# A helical minibinder against a Hymenobacter STAS/SEC14 domain

A tyrosine on a strand marks one end of the binding site on this target, a STAS/SEC14 domain-containing protein from Hymenobacter. Beside it runs a helix with a largely hydrophobic face. All structures and binding effects here were predicted, and none should be taken as an experimental result.

Target sequence: MAAAYFLHNADLLILENQAGKVVYHSAGYVRLDWYSTPASDAEVQRLYEAASEALLQYGVTGILTDHRDMRPLSADLQHWLVSTWTQQAVQDCGYQRAAVVQSFNVFSRLAAAQVVMQLGRLPLTVKYFDNEAEAESWLLEE

Starting binder, 72 residues: RRRLSRSERRRRRRRRRRRRRELARRLGDLRRQLKELFREYRENGELSEEQKREFRRLLREFFELFEKFLEQ

This is the structural model for those sequences.
């Protein structure tokens, strides 16, 4: 698989579980890739935590999150993202830009938009894209 | 060129907050309508042609407004 081959040669796999994977991309951002397989809330939460830790560890500020195959988040996870994780990622890990590759599932997109609407006024810029290339280009802009 | 005064900056921030809240209300209304159509689909196994057109219209409007919300 071409994408897996390029990840092996250029990028660093941080964590992979049933919910997806976190990758440090050598161009200078973190990837958060989601699988369509069932996973526990704990596994999902662990990926978010690994992603924000990677921002701090590698001194980067952007996450490319690929929602194309992502399952809908539970209500508890949505609350945790709004009340806890995003606040800490911004405040403690330097999170500044979220490039979201849109889910193919319209209800997943609606749920994700609801989370973003609830975040309030954070110094975090969220932008949606139809493909990875545009998302990456935006994250690499000054 | 003149810099904005403190009171002018406060008025601009208040207008942005009002706009953001207004957009959030409209987005909430659209989301509820979309969820209702999806519930009807689950119950009936299909949507009428009129309902499909309405679903597409509501989706387009939702994401157009959501982009404006992200700008606030």
């Amino acid at each position: 698989m071409a994408a897996a081959y390029f990840l092996h040669n250029a990028d660093l796999l941080i964590l992979e579980n049933q919910a997806g994977k976190v990758v440090y991309h050598s161009a200078g951002y973190v990837r958060l890739d989601w699988y369509s397989t069932p996973a526990s809330d704990a596994e999902v939460q662990r990926l978010y935590e690994a992603a924000s830790e990677a921002l701090l560890q590698y001194g980067v500020t952007g996450i490319l999150t690929d929602h194309r195959d992502m399952r809908p988040l539970s209500a508890d996870l949505q609350h945790w993202l709004v009340s806890t994780w995003t606040q800490q990622a911004v405040q403690d890990c330097g999170y500044q830009r979220a490039a979201v590759v849109q889910s193919f599932n319209v209800f997943s997109r609606l749920a994700a938009a609801q989370v973003v609407m609830q975040l309030g006024r954070l110094p975090l810029t969220v932008k949606y894209f139809d493909n990875e290339a545009e998302a990456e280009s935006w994250l690499l802009e000054e | 060129r003149r810099r904005l005064s403190r009171s002018e900056r406060r008025r601009r921030r208040r207008r942005r907050r009002r706009r953001r809240r207004e957009l959030a209300r409209r987005l909430g209304d659209l989301r509820r309508q979309l969820k209702e159509l999806f519930r009807e689909y689950r119950e009936n196994g299909e949507l009428s042609e009129e309902q499909k057109r309405e679903f597409r219209r509501l989706l387009r409007e939702f994401f157009e407004l959501f982009e404006k919300f992200l700008e606030q």

The binder met the site with two helices. The first carried Leu27, Arg31, Leu34 and Phe38, and the second carried Phe55, Leu59, Phe62, Phe63, Phe66, Phe69 and Leu70. Each candidate was made from, and compared with, the current lead, initially the starting design. Substitutions always refer to the binder.

## Phe62 to Leu

Changing Phe62 to Leu was predicted to impair binding. The ring had rested on Leu110 and Ala113 of the target helix, and the variant could not be placed with confidence. Leucine is hydrophobic too, but may have lacked the flat shape this spot suited.

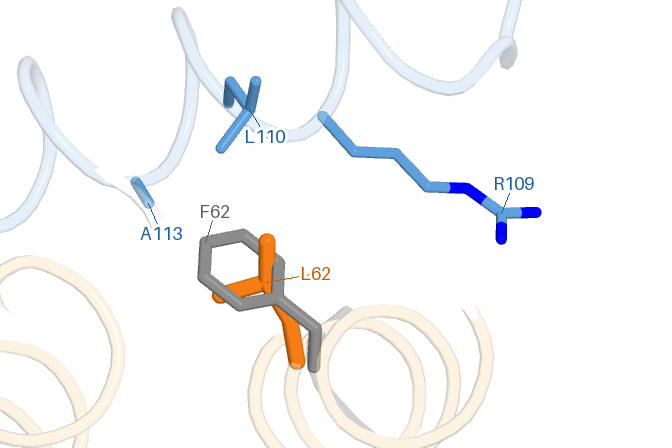
Phe62 to Leu near target Arg109, Leu110 and Ala113, with the old side chain in gray, the new one in orange and target residues in blue. Each close-up shows one of several predicted models, with close polar atoms joined by dashes; the text counts only contacts that most of the models share.

## Phe66 to Gln

With Phe66 changed to Gln, the candidate was expected to be a weaker binder. Phe66 had spanned target Ala113, Val116, Met117 and Tyr128, linking helix and strand. No reliable pose emerged, plausibly because a polar amide covers such a greasy patch poorly.

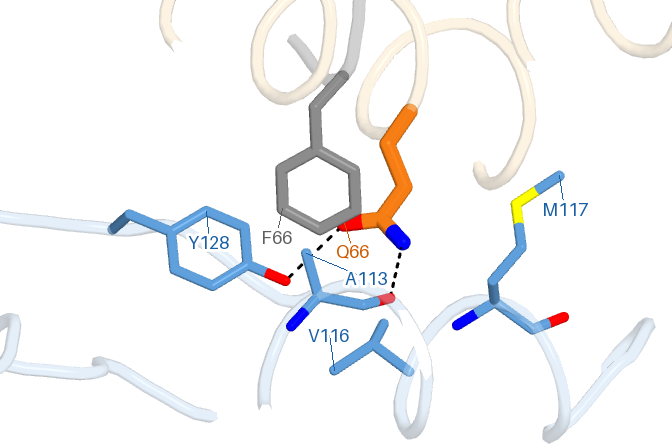
Phe66 to Gln beside target Ala113, Val116, Met117 and Tyr128.

## Phe63 to Tyr

Phe63 to Tyr was predicted to be harmful. The original ring lay against target Arg109 and Leu110, whereas the variant's placement was uncertain. There may have been no room or partner for the added hydroxyl.

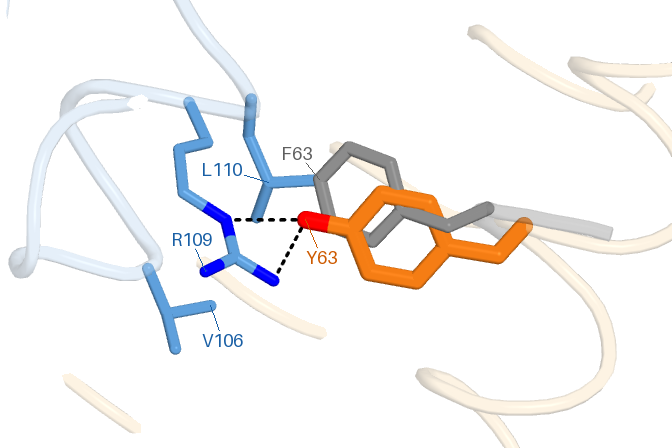
Phe63 to Tyr with target Val106, Arg109 and Leu110.

## Arg31 to Lys and Leu70 to Gln

A candidate combining Arg31 to Lys with Leu70 to Gln was predicted to bind more weakly. Arg31 had touched target Gln114, and Leu70 had touched Tyr128. The variant had no dependable pose, and this comparison could not divide the blame between the substitutions.

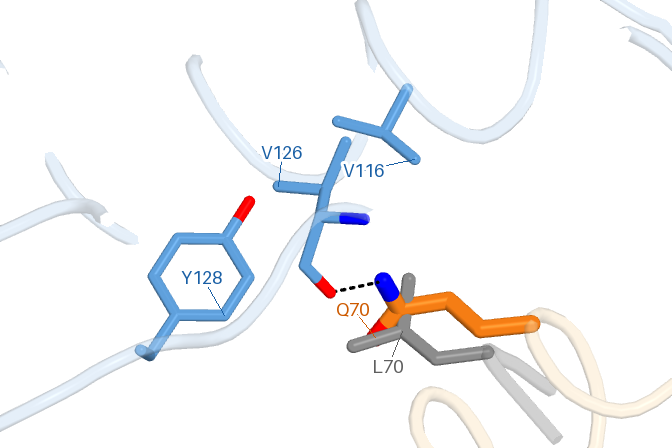
Leu70 to Gln near target Val116, Val126 and Tyr128.

## Glu67 to Phe

Glu67 to Phe was predicted to improve binding. The glutamate, on the second helix, had made no lasting contact, while the new ring settled against target Tyr128. Extra aromatic packing was a likely reason for the gain. Elsewhere, binder Phe62 reached target Met117, and binder Arg16 no longer sat near the like-charged target Arg121. This candidate became the current lead.

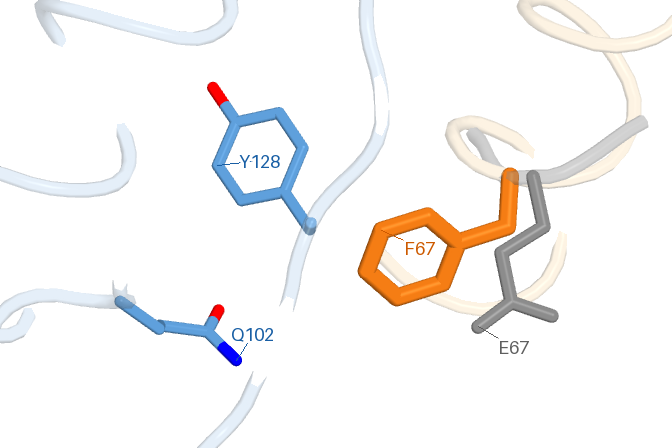
Glu67 to Phe alongside target Gln102 and Tyr128.

## Phe63 to Leu

Replacing Phe63 with Leu was predicted to be very harmful. The ring had covered target Arg109 and Leu110, and without it the model found no convincing arrangement. Together with the tyrosine result, this suggested a close fit to phenylalanine itself.

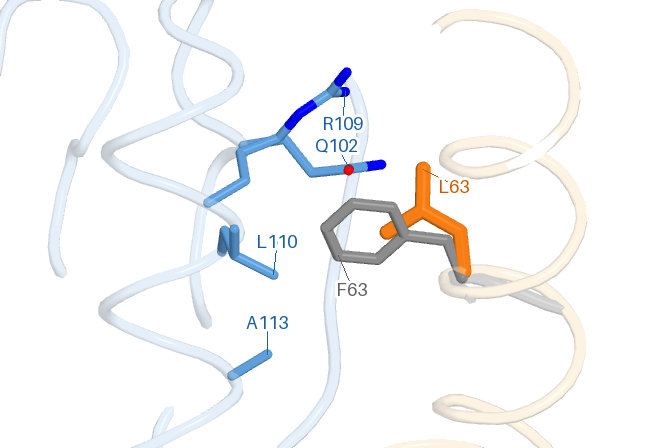
Phe63 to Leu among target Gln102, Arg109, Leu110 and Ala113.

## Leu34 to Ile and Lys35 to Tyr

Leu34 to Ile and Lys35 to Tyr together were expected to give a much stronger binder. Isoleucine kept the leucine's contact with target Leu110. Lys35 had not engaged the target steadily, but tyrosine lay across Phe107 and Leu110. Binder Arg17 also came against target Arg121. Wider coverage of the hydrophobic helix face could explain the gain, although neither substitution was tested alone. Both were carried forward.

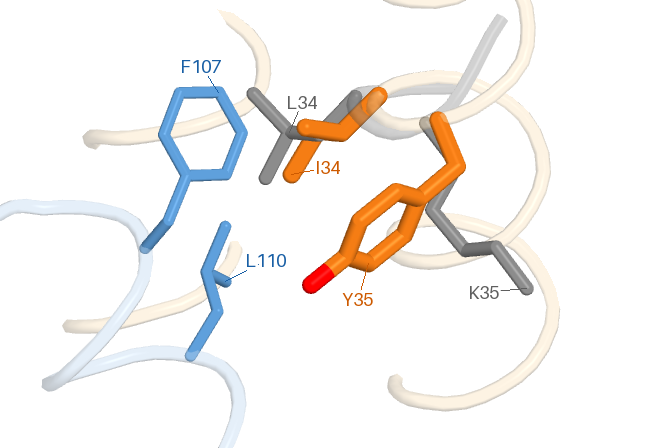
Leu34 to Ile and Lys35 to Tyr next to target Phe107 and Leu110.

## Arg31 to Lys

On its own, Arg31 to Lys was predicted to impair binding. In the current lead, the arginine both touched target Gln114 and formed a hydrogen bond with it. Lysine kept the touch and the positive charge but lost the bond, which probably depended on arginine's longer reach and broad guanidinium group.

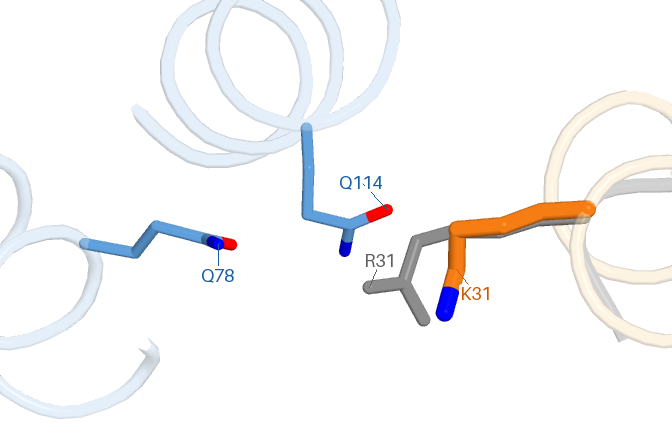
Arg31 to Lys with target Gln78 and Gln114.

## Phe62 to His

Phe62 to His was predicted to be harmless, with no clear gain either. Phenylalanine had touched target Leu110, Ala113 and Met117, while histidine retained only Leu110. Since leucine had fared worse in the starting design, a flat ring may have mattered more here than hydrophobicity. The current lead kept Phe62.

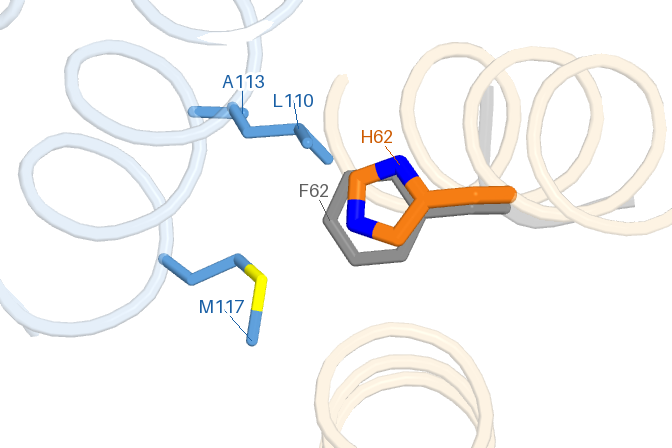
Phe62 to His near target Leu110, Ala113 and Met117.

## Phe62 to Met

The Phe62 to Met candidate was predicted to bind far more weakly. In place of the ring's packing against target Leu110, Ala113 and Met117, there was no trustworthy pose. Methionine is nonpolar but flexible, and the result again pointed to a need for a rigid ring.

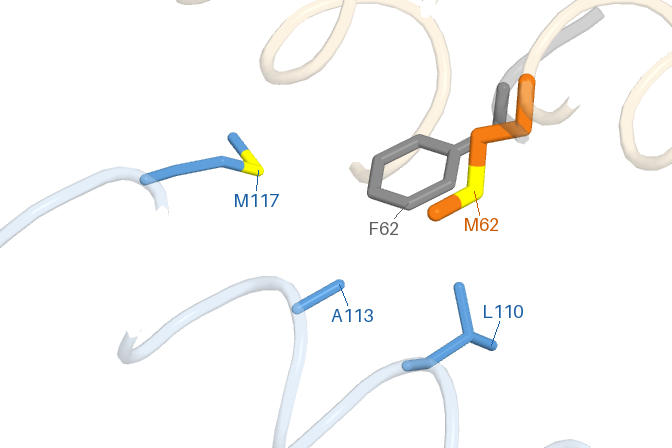
Phe62 to Met, with the variant laid onto the earlier design's pose, beside target Leu110, Ala113 and Met117.

## Leu70 to Gln

Leu70 to Gln, made alone, was predicted to impair binding severely. The leucine had leaned on target Tyr128, and the variant could not be positioned reliably. Glutamine is similar in size, so its polarity was the likely problem.

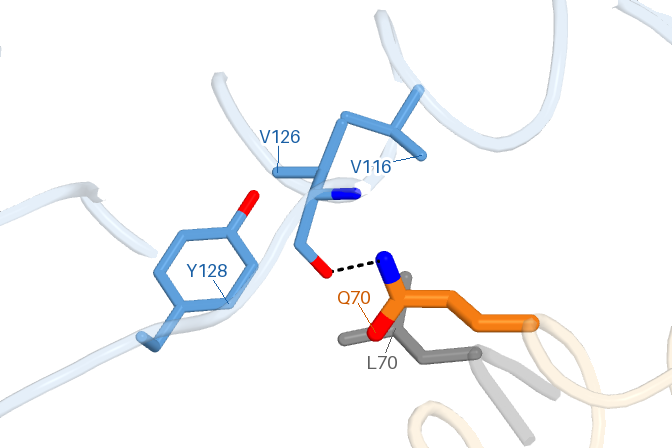
Leu70 to Gln by target Val116, Val126 and Tyr128.

## Leu59 to Val

Shortening Leu59 to Val was predicted to be helpful. In the current lead, this second-helix leucine had touched target Val106 and Leu110, and valine touched only Val106. The smaller side chain may have eased crowding, though the contacts alone did not explain the gain. The substitution was kept.

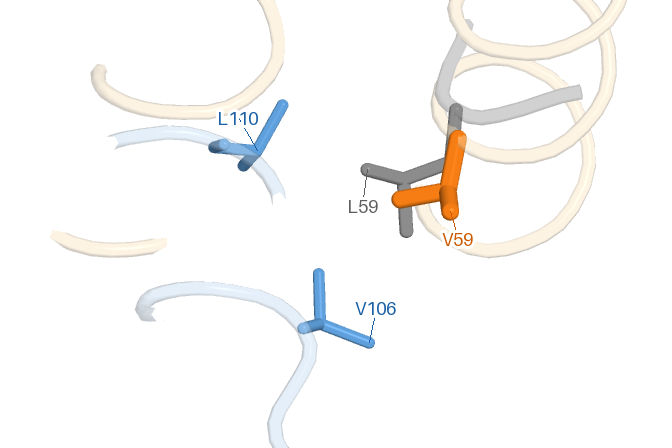
Leu59 to Val with target Val106 and Leu110.

## Leu27 to Trp

Leu27 to Trp was expected to make a much weaker binder. Leucine had met target Met117, and tryptophan extended to Ala113 and Gln114 as well. Despite its wider contact, the bulky indole may have crowded the first helix against the target.

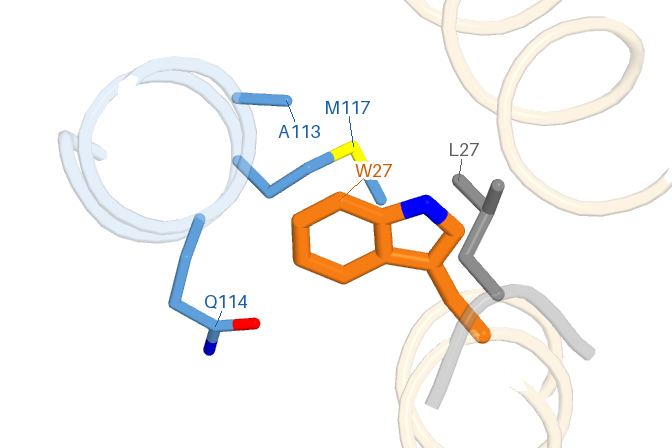
Leu27 to Trp beside target Ala113, Gln114 and Met117.

## Phe38 to Asp

With Phe38 changed to Asp, the candidate was predicted to bind more tightly. Both side chains touched target Phe107, and no new polar interaction appeared. The contacts offered no explanation for a small acid outperforming a ring here. This candidate became the current lead.

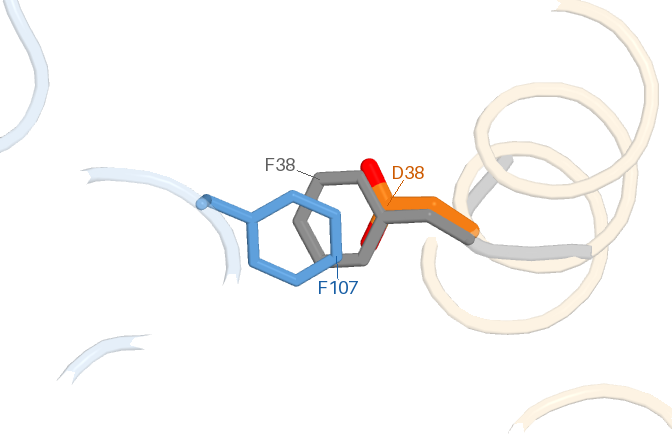
Phe38 to Asp next to target Phe107.

## Leu70 to Ala

Trimming Leu70 to Ala was predicted to be very harmful. Alanine lost the leucine's steady contact with target Tyr128. Read alongside glutamine, this suggested that the position needed both reach and a nonpolar surface.

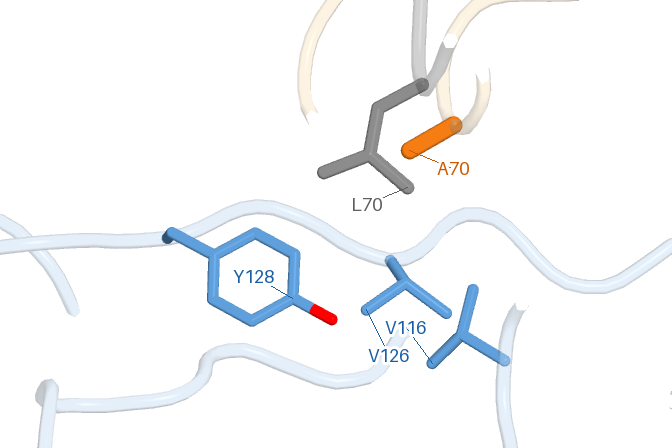
Leu70 to Ala near target Val116, Val126 and Tyr128.

## Asp29 to Ser

Asp29 to Ser was predicted to be neutral. Neither residue at this first-helix position made a persistent contact with the target, so the lost charge probably mattered little. The current lead was unchanged.

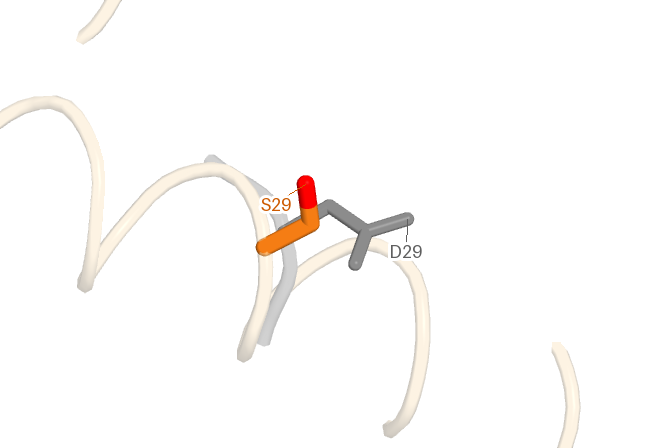
Asp29 to Ser, with no target residue close enough to draw.

## Gly28 to Asp

Changing Gly28 to Asp left predicted binding about the same. Neither glycine nor aspartate engaged the target consistently, so the added acid apparently had nothing to pair with. It was not adopted.

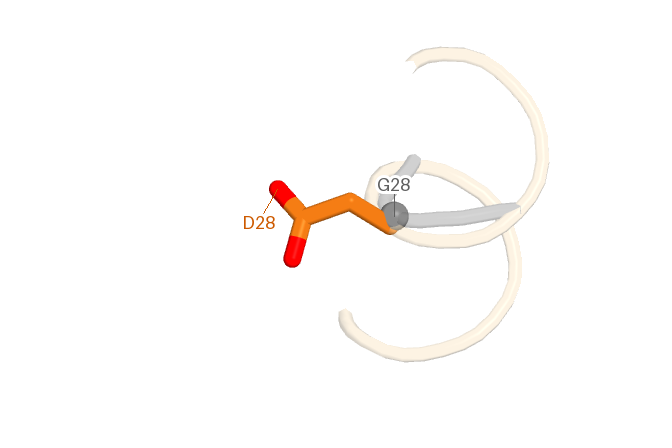
Gly28 to Asp, with no target residue within drawing range.

## Arg17 to Glu

Arg17 to Glu was predicted to be harmless but no more helpful. Arginine had sat near the like charge of target Arg121, in a loop, and glutamate touched that residue and formed a salt bridge with it. Exposed ion pairs often yield little because water competes for both charges, which may have applied here. Arg17 stayed.

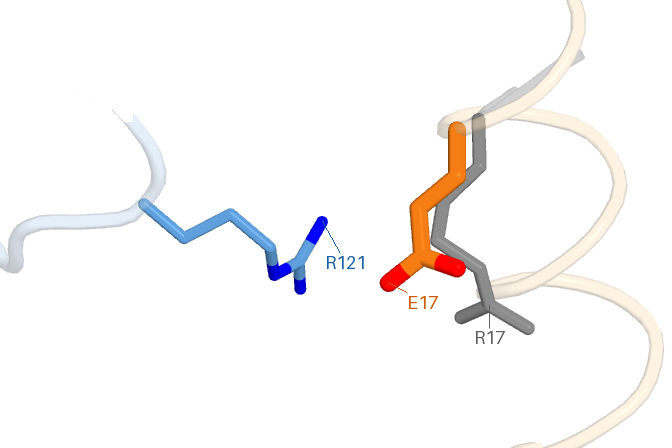
Arg17 to Glu with target Arg121.

## Phe63 to Leu, revisited

Tried in the current lead, Phe63 to Leu was again predicted to bind far more weakly. Removing the ring from target Arg109 and Leu110 left no credible pose. The substitutions adopted since the earlier attempt had evidently not made it dispensable.

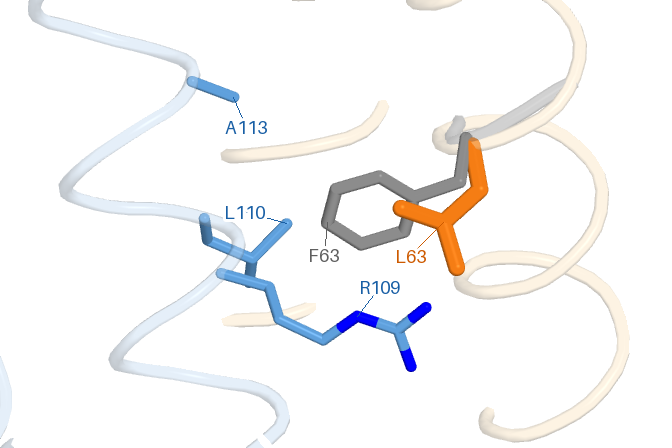
Phe63 to Leu beside target Arg109, Leu110 and Ala113.

## The final design

The best design carried Leu34 to Ile, Lys35 to Tyr, Phe38 to Asp, Leu59 to Val and Glu67 to Phe. It was expected to be a much stronger binder than the starting design, and its interface was modelled with confidence.

Final sequence: RRRLSRSERRRRRRRRRRRRRELARRLGDLRRQIYELDREYRENGELSEEQKREFRRLVREFFELFFKFLEQ

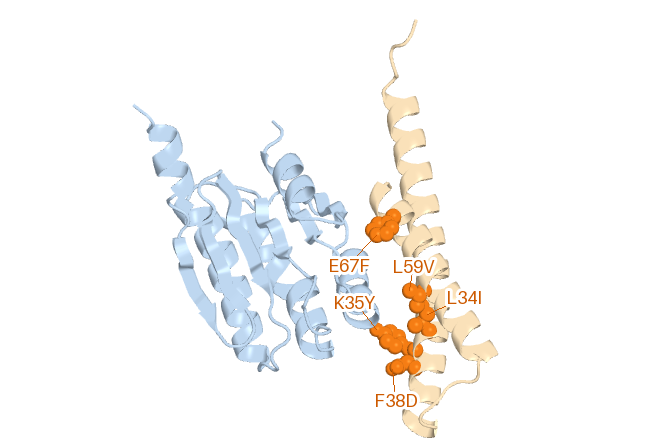
The whole final complex, with the target in pale blue, the binder in pale orange and side chains that differ from the start as orange spheres.

## What the target wanted from a binder

The predictions favored nonpolar coverage running from target Phe107 along the helix to Met117 and across to Tyr128. The binder's second helix supplied much of it, with a flat ring at 62 (Phe or His), Phe at 63 against target Arg109 and Leu110, and Phe66, Phe67 and Leu70 around target Tyr128. Binder Phe55 and Phe69 also touched the target but were never varied.

On the first helix, the predictions favored a moderately sized Leu27, Arg31 for its hydrogen bond to target Gln114, and the Ile34 and Tyr35 pair over target Leu110. More bulk did not always help, as Val59 and Asp38 were both preferred to larger residues.

The substitutions to avoid, by these predictions, were Leu or Met at 62, Leu or Tyr at 63, Gln at 66, Gln or Ala at 70, Lys at 31 and Trp at 27. Changing charge at binder positions 17, 28 and 29 made little predicted difference, even where it created a salt bridge.